Mutating a minibinder against a DUF2642 domain-containing protein

Our target is a DUF2642 domain-containing protein from Anaerobacillus, with this sequence: MNPLKKLKENSTSVSLELKIPYRGLTSVYGTILDIDEEKHSLLFYTVDFHVVEHFNLKDIDHITAGNQILSFIFVKD

We start from this 71-residue minibinder: NSPPNAGSSGNEKLFILMIVFPPEMEPVVRPLLREFKEKIEGKSKEEFIREEEKFYRRIEREIREHKKKRQ

Folding the sequences together gives this model.
């Protein structure tokens, strides 16, 4: 969770690479506004559409920020 | 969009895998990441931890070997 919080705190512009297209795009550019750790979701400002949207981490394949990739792995405890 | 399932019936733990690499290494890193994610699908936490360690060592080795070729 720490790397994701760092992107939010720094208002880093990132690309969300989605498993399911959002408004016809599989890659959505913007910034993370908030993180819901319990629901595993992001409140995200989409630069492409100028709207705020919720994305579930399970629907995100990975996030690209420069030469950094974040991927989300859910394992049974 | 289908309504999301409220999650699994068991507890799931989220791990965030972070990879930093020289930009020219992206074509090497992406296939390795995909292979790793497929390999750990459905695996236990213990198996994930062991495979994650092997994955990071593989990435570090590939980056190191690339740097040696540039020298």

The structures of the complex are predicted, and every effect on binding is computed from them rather than measured.

Round one makes Leu17Lys + Ile19Val + Lys37Arg, and predicted binding afterward is far weaker. Binder position 17 keeps its backbone hydrogen bond to target Ser71, but lysine loses the packing leucine had there. The binder's Val19 preserves the backbone bond to target Ile69. Its Arg37 keeps a salt bridge to target Asp61, but leaves the target's Ser71 and Ile73 and sits near its positively charged Lys19. Lost packing and repulsion could both contribute. The starting design remains our incumbent, the best design so far.

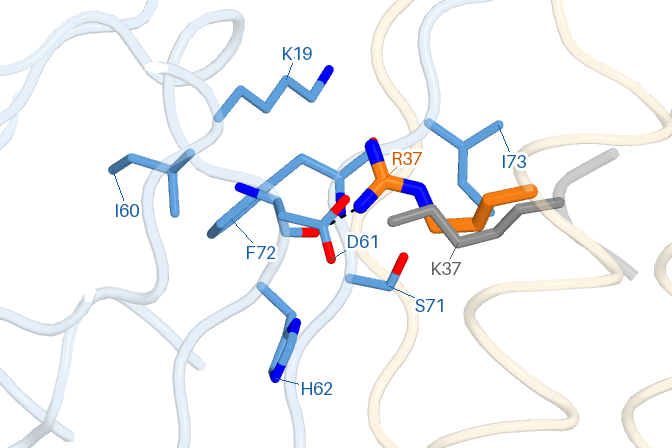
Lys37Arg is shown with the old side chain gray, the new one orange, and target residues including Lys19, Asp61 and Ser71 blue. Throughout, dashed lines are the polar contacts of just the one model drawn; only those that persist from model to model count as bonds in the text.

Round two puts Lys13Arg + Pro23Gln on the binder, and predicted binding is flat against the incumbent. Position 13 bonds to target Val75 through its backbone, which arginine can do as well as lysine. Position 23 only grazes target Asn67 with either side chain. We keep neither mutation.

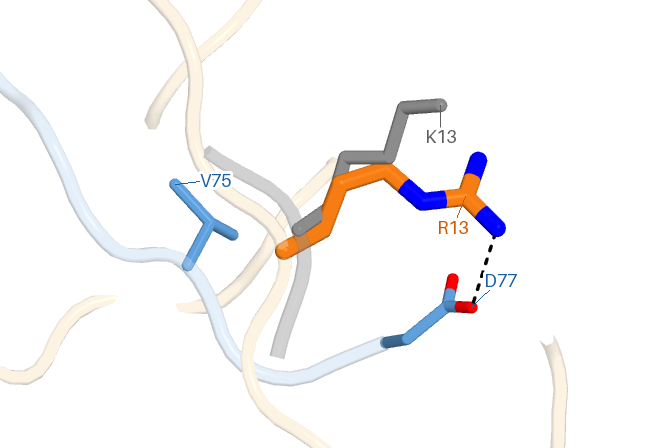
Lys13Arg is shown beside target Val75 and Asp77.

In round three, binding with Asn11Gly + Lys13Arg is predicted to hold. The backbone hydrogen bonds to target Asp77 and Val75 both survive. Glycine has no side chain, so the binder's Asn11 side chain probably adds little. The incumbent stays.

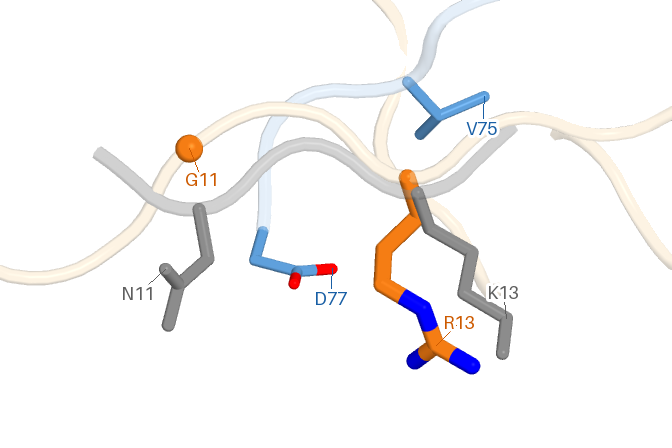
Asn11Gly + Lys13Arg appears with target Val75 and Asp77.

Round four is Asn11Leu + Phe15Leu, with no effect on affinity expected. The binder's Leu11 loses the backbone bond to target Asp77, while its Leu15 still bonds to target Ile73 and rests against target Val75. Neither the bond at 11 nor the aromatic ring at 15 seems essential, and we move on with the same incumbent.

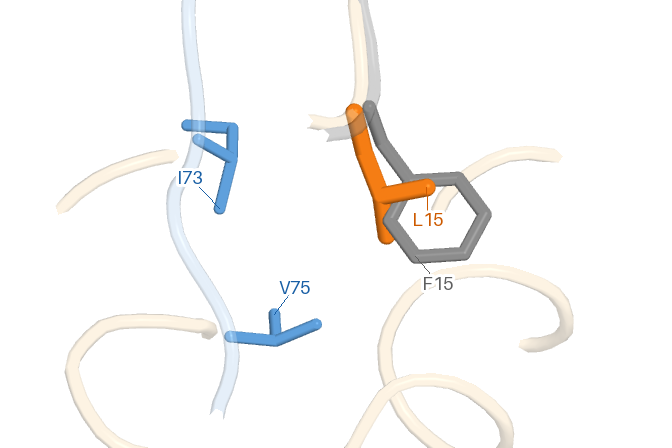
Phe15Leu is drawn with target Ile73 and Val75.

In round five, modelled binding after Phe21Pro + Lys37Ser is weaker. Proline has no amide hydrogen to donate, and binder position 21 loses its backbone-to-backbone bond with target Asn67, though it still touches target Ile69. The short serine gives up lysine's salt bridge to target Asp61, its hydrogen bond to target Ser71 and its packing against target Ile73. Either mutation could be responsible, and we drop both.

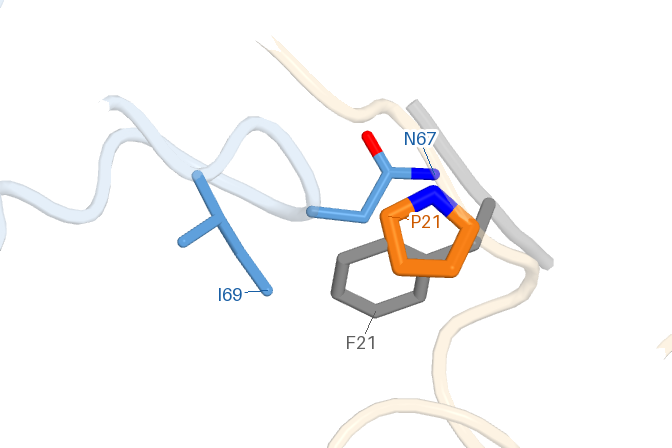
Phe21Pro is shown next to target Asn67 and Ile69.

Round six puts Lys37Ser + Lys45Tyr on the binder, and predicted binding is down against the incumbent. Position 45 hardly meets the target before or after, so suspicion falls on Ser37, which again loses lysine's contacts. The binder's Arg34 picks up a salt bridge to target Asp61 without making up the loss, which suggests that Lys37 supplies more than a charge.

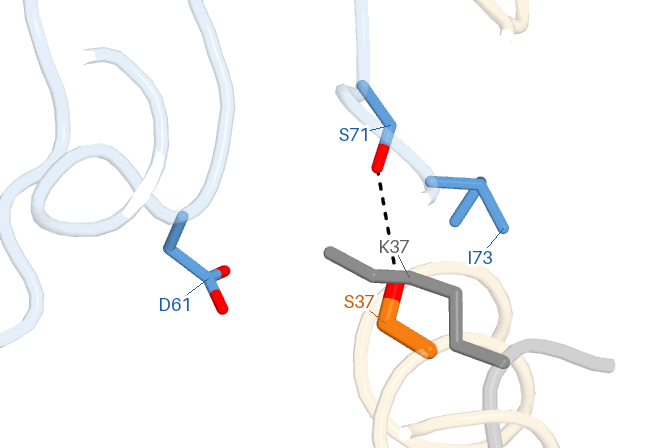
Lys37Ser appears with target Asp61, Ser71 and Ile73.

In round seven, predicted binding with Glu12Ala + Phe15Leu worsens. The binder's Ala12 still touches target Phe74, but cannot form glutamate's salt bridge to target Lys58. Leucine at 15 keeps its contacts and is tolerated in round four, so the missing charge pair is the likelier cause.

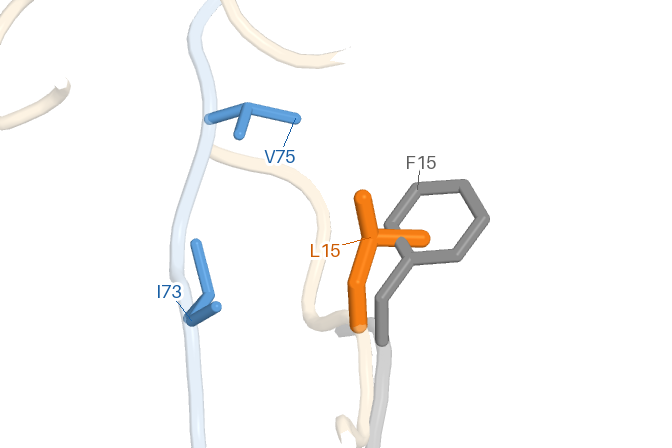
Phe15Leu is shown beside target Ile73 and Val75.

Round eight is Leu14Arg + Phe48Leu, and the expected effect on affinity is strongly detrimental. In the incumbent, Leu14 nestles against the target's His40, Phe72 and Phe74, while Phe48 covers the target's Ile73 and Val75. The variant cannot be placed reliably, so we have no new contacts to read. A charge among those rings, or a smaller side chain at 48, could plausibly spoil the hydrophobic fit.

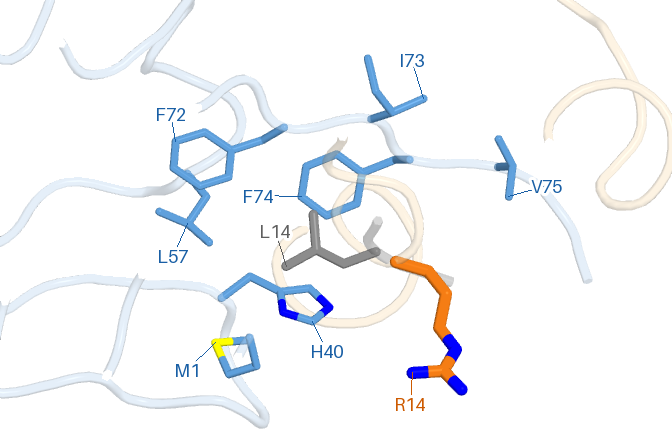
Leu14Arg is laid onto the incumbent's pose, with target residues including His40, Phe72 and Phe74.

In round nine, computed binding after Glu12Ser + Ile19Val + Phe21Glu is far weaker. The binder's Ser12 loses both the salt bridge to target Lys58 and the packing against target Phe74. Its Glu21 no longer leans on target Ile69, a hydrophobic side chain poorly suited to a carboxylate. The backbone-to-backbone bonds at 19 and 21 persist, so strand pairing alone appears insufficient.

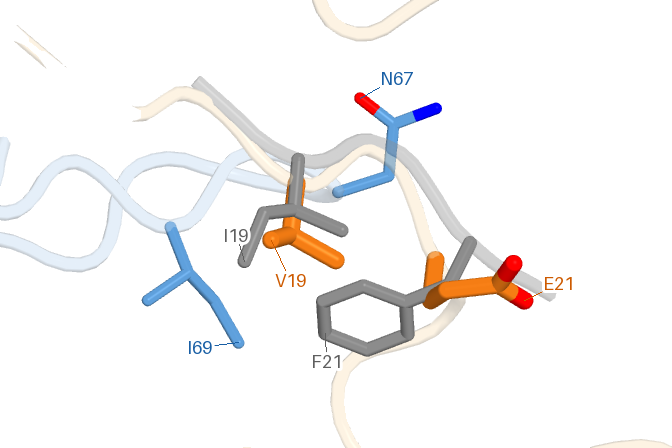
Ile19Val + Phe21Glu is drawn with target Asn67 and Ile69.

Round ten puts Phe21Arg + Lys37Arg on the binder, and predicted binding is level with the incumbent, which we keep. The long chain of Arg21 still packs against target Ile69, and it adds a hydrogen bond to the backbone of target Gly66. Arg37 again approaches target Lys19, but now retains contact with the target's Ser71 and Ile73 as well as Asp61. So arginine can be accommodated here, making Leu17Lys a stronger suspect in round one.

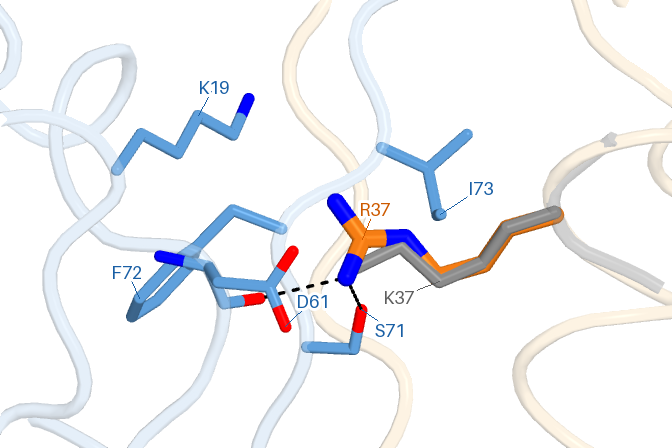
Lys37Arg is shown among target Lys19, Asp61, Ser71, Phe72 and Ile73.

In round eleven, binding with Ile16Asp + Phe21Thr + Leu33Val is predicted to worsen sharply. The incumbent's Ile16 sits against the target's Met1, Leu4, Leu70 and Phe72, all hydrophobic. Its Phe21 packs against target Asn67 and Ile69, while its Leu33 makes only glancing contact. No trustworthy arrangement emerges for the variant. The cost of burying aspartate is a reasonable explanation, though we cannot separate the three mutations.

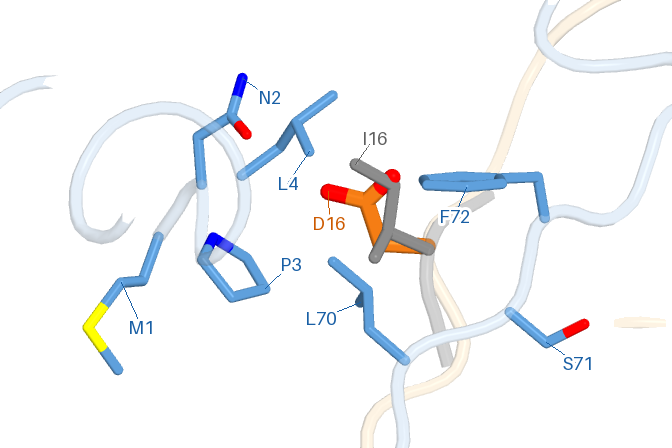
Ile16Asp appears with target residues including Met1, Leu4, Leu70 and Phe72.

Round twelve is Asn1Ser + Ile19Asn, and the predicted effect on affinity is severely detrimental. Binder position 1 has no lasting contact either way, and position 19 keeps its backbone bond to target Ile69. Elsewhere, the binder's Lys37 loses its hydrogen bond to target Ser71, but the contacts do not explain so large a drop. Perhaps asparagine, polar and less suited to a strand, unsettles the binder itself.

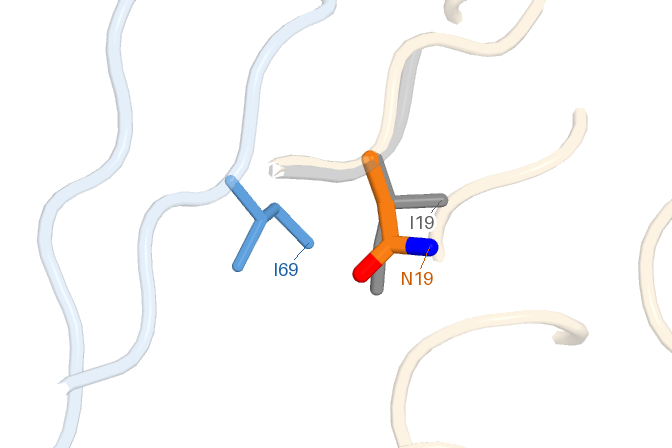
Ile19Asn is shown beside target Ile69.

In round thirteen, predicted binding after Asn11Gly + Phe21Val + Lys37Ser is weaker. The binder's Gly11 keeps the backbone bond to target Asp77, but its Val21 loses the packing against target Asn67 and Ile69, and its Ser37 again falls short of target Asp61. Each variant carrying that serine fares worse, which implicates it without isolating it.

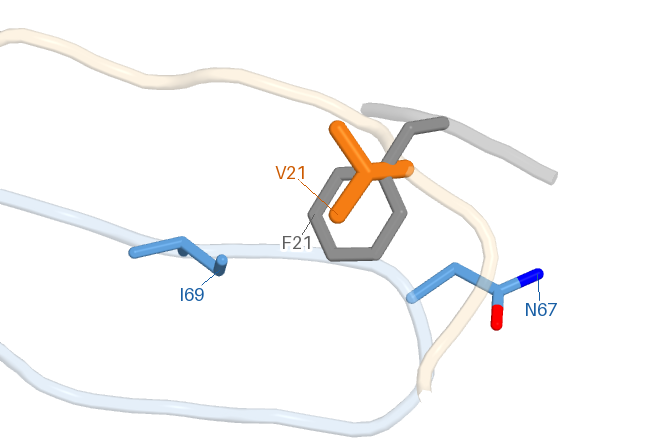
Phe21Val is drawn with target Asn67 and Ile69.

Round fourteen puts Ile19Val + Ile40His on the binder, and predicted binding is up against the incumbent. Val19 keeps the backbone bond to target Ile69, while the new histidine largely gives up isoleucine's contact with target Ile73, so the mutated sites offer no direct explanation. Around them, the binder's Leu17 shifts from target Ser71 to Ile73, its Leu33 reaches target Ile69, and its Arg34 takes over from Lys37 in the salt bridge to target Asp61. The gain may come from this wider resettling. We carry both mutations forward in a new incumbent.

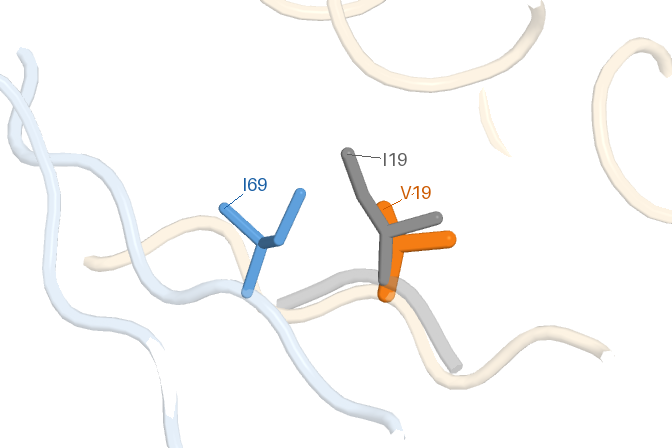
Ile19Val is shown next to target Ile69.

In round fifteen, modelled binding with Lys13Arg + Lys45Phe worsens. In our new incumbent, Lys45 is engaged, with a backbone bond to target Lys76 and a salt bridge to target Asp77. Phenylalanine keeps the bond and loses the bridge. The binder's Arg13 forms its own bridge to that aspartate, apparently without compensating. Since Lys13Arg is tolerated in the earlier background, position 45 is the likelier cause.

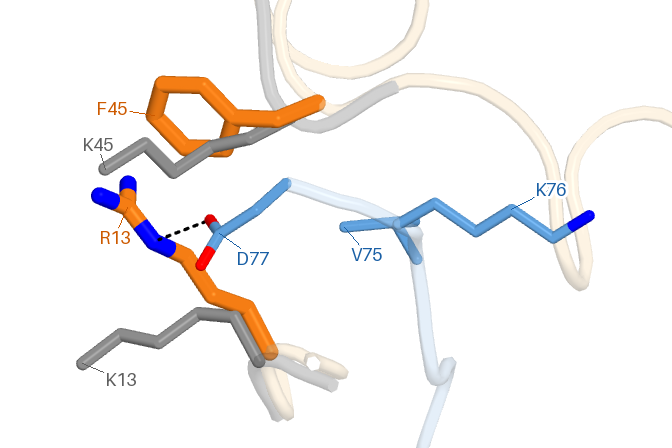
Lys13Arg + Lys45Phe appears with target Val75, Lys76 and Asp77.

Round sixteen is His40Tyr + Ser44Tyr, and the expected effect on affinity is strongly detrimental. The binder's Tyr40 only brushes the target, as histidine did, while its Tyr44 gains packing against target Lys76. Farther off, the salt bridges from binder Glu12 to target Lys58 and from binder Arg34 to target Asp61 disappear. The two bulky rings may shift how the binder sits, and we keep neither.

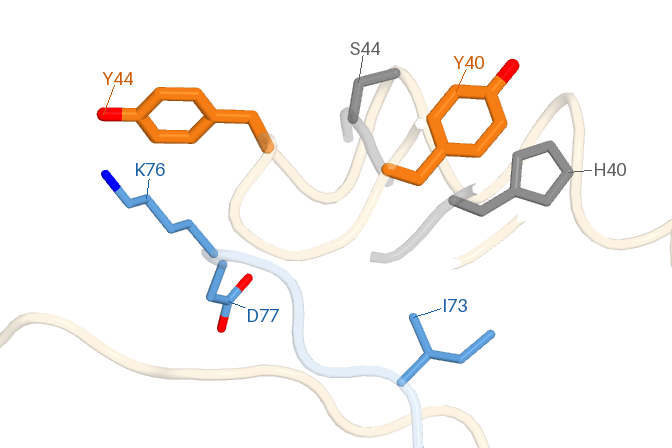
His40Tyr + Ser44Tyr is drawn with target Ile73, Lys76 and Asp77.

In round seventeen, predicted binding after Met18Arg + Phe21Met + Glu38Arg is stronger. The binder's Arg18 preserves methionine's packing against target Pro3 and Leu70 and adds a hydrogen bond to target Gln68. Its Met21 packs less widely than phenylalanine, but keeps target Ile69 and the backbone bond to target Asn67. Position 38 has no stable target contact before or after. Arginine's greasy stem and polar tip seem well suited to position 18, but the credit belongs to the set, and we keep all three.

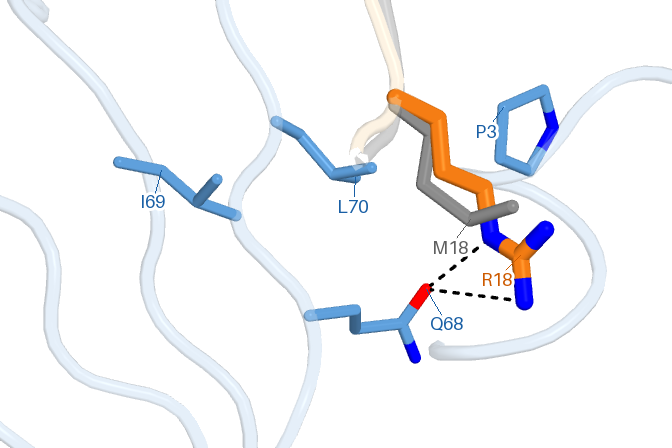
Met18Arg is shown with target Pro3, Gln68, Ile69 and Leu70.

The best design overall carries Met18Arg + Ile19Val + Phe21Met + Glu38Arg + Ile40His. Its interface is modelled with confidence, and it is predicted to bind far better than our starting point.

Here is its sequence: NSPPNAGSSGNEKLFILRVVMPPEMEPVVRPLLREFKRKHEGKSKEEFIREEEKFYRRIEREIREHKKKRQ

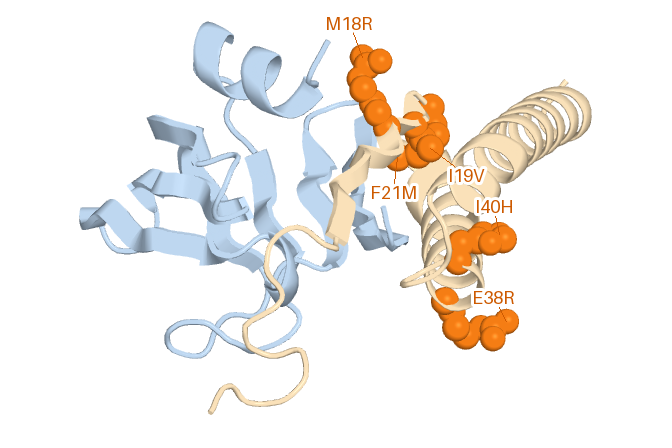
The whole final complex shows the target in pale blue and the binder in pale orange, with side chains that differ from the start as orange spheres.

So what does this target want? The predictions favor a binder strand whose backbone, at alternating positions from 11 to 21, pairs with the target from Asp77 back to Asn67. They favor hydrophobic side chains at binder positions 14 through 17, with leucine tolerated at 15, and isoleucine or valine at 19. At 18 and 21 they favor side chains long enough to pack against target Leu70 and Ile69, respectively, while binder Phe48 covers target Ile73 and Val75.

Around that core, the predictions favor complementary charges: binder Glu12 for target Lys58, binder Arg34 and a long basic residue at 37 near target Asp61, and binder Lys45 for target Asp77. They disfavor designs with a charge at 14, 16 or 17, asparagine at 19, glutamate at 21, serine at 37, no acid at 12, or tyrosines at both 40 and 44. Because every round changes several residues together, each of these single-position preferences remains an inference.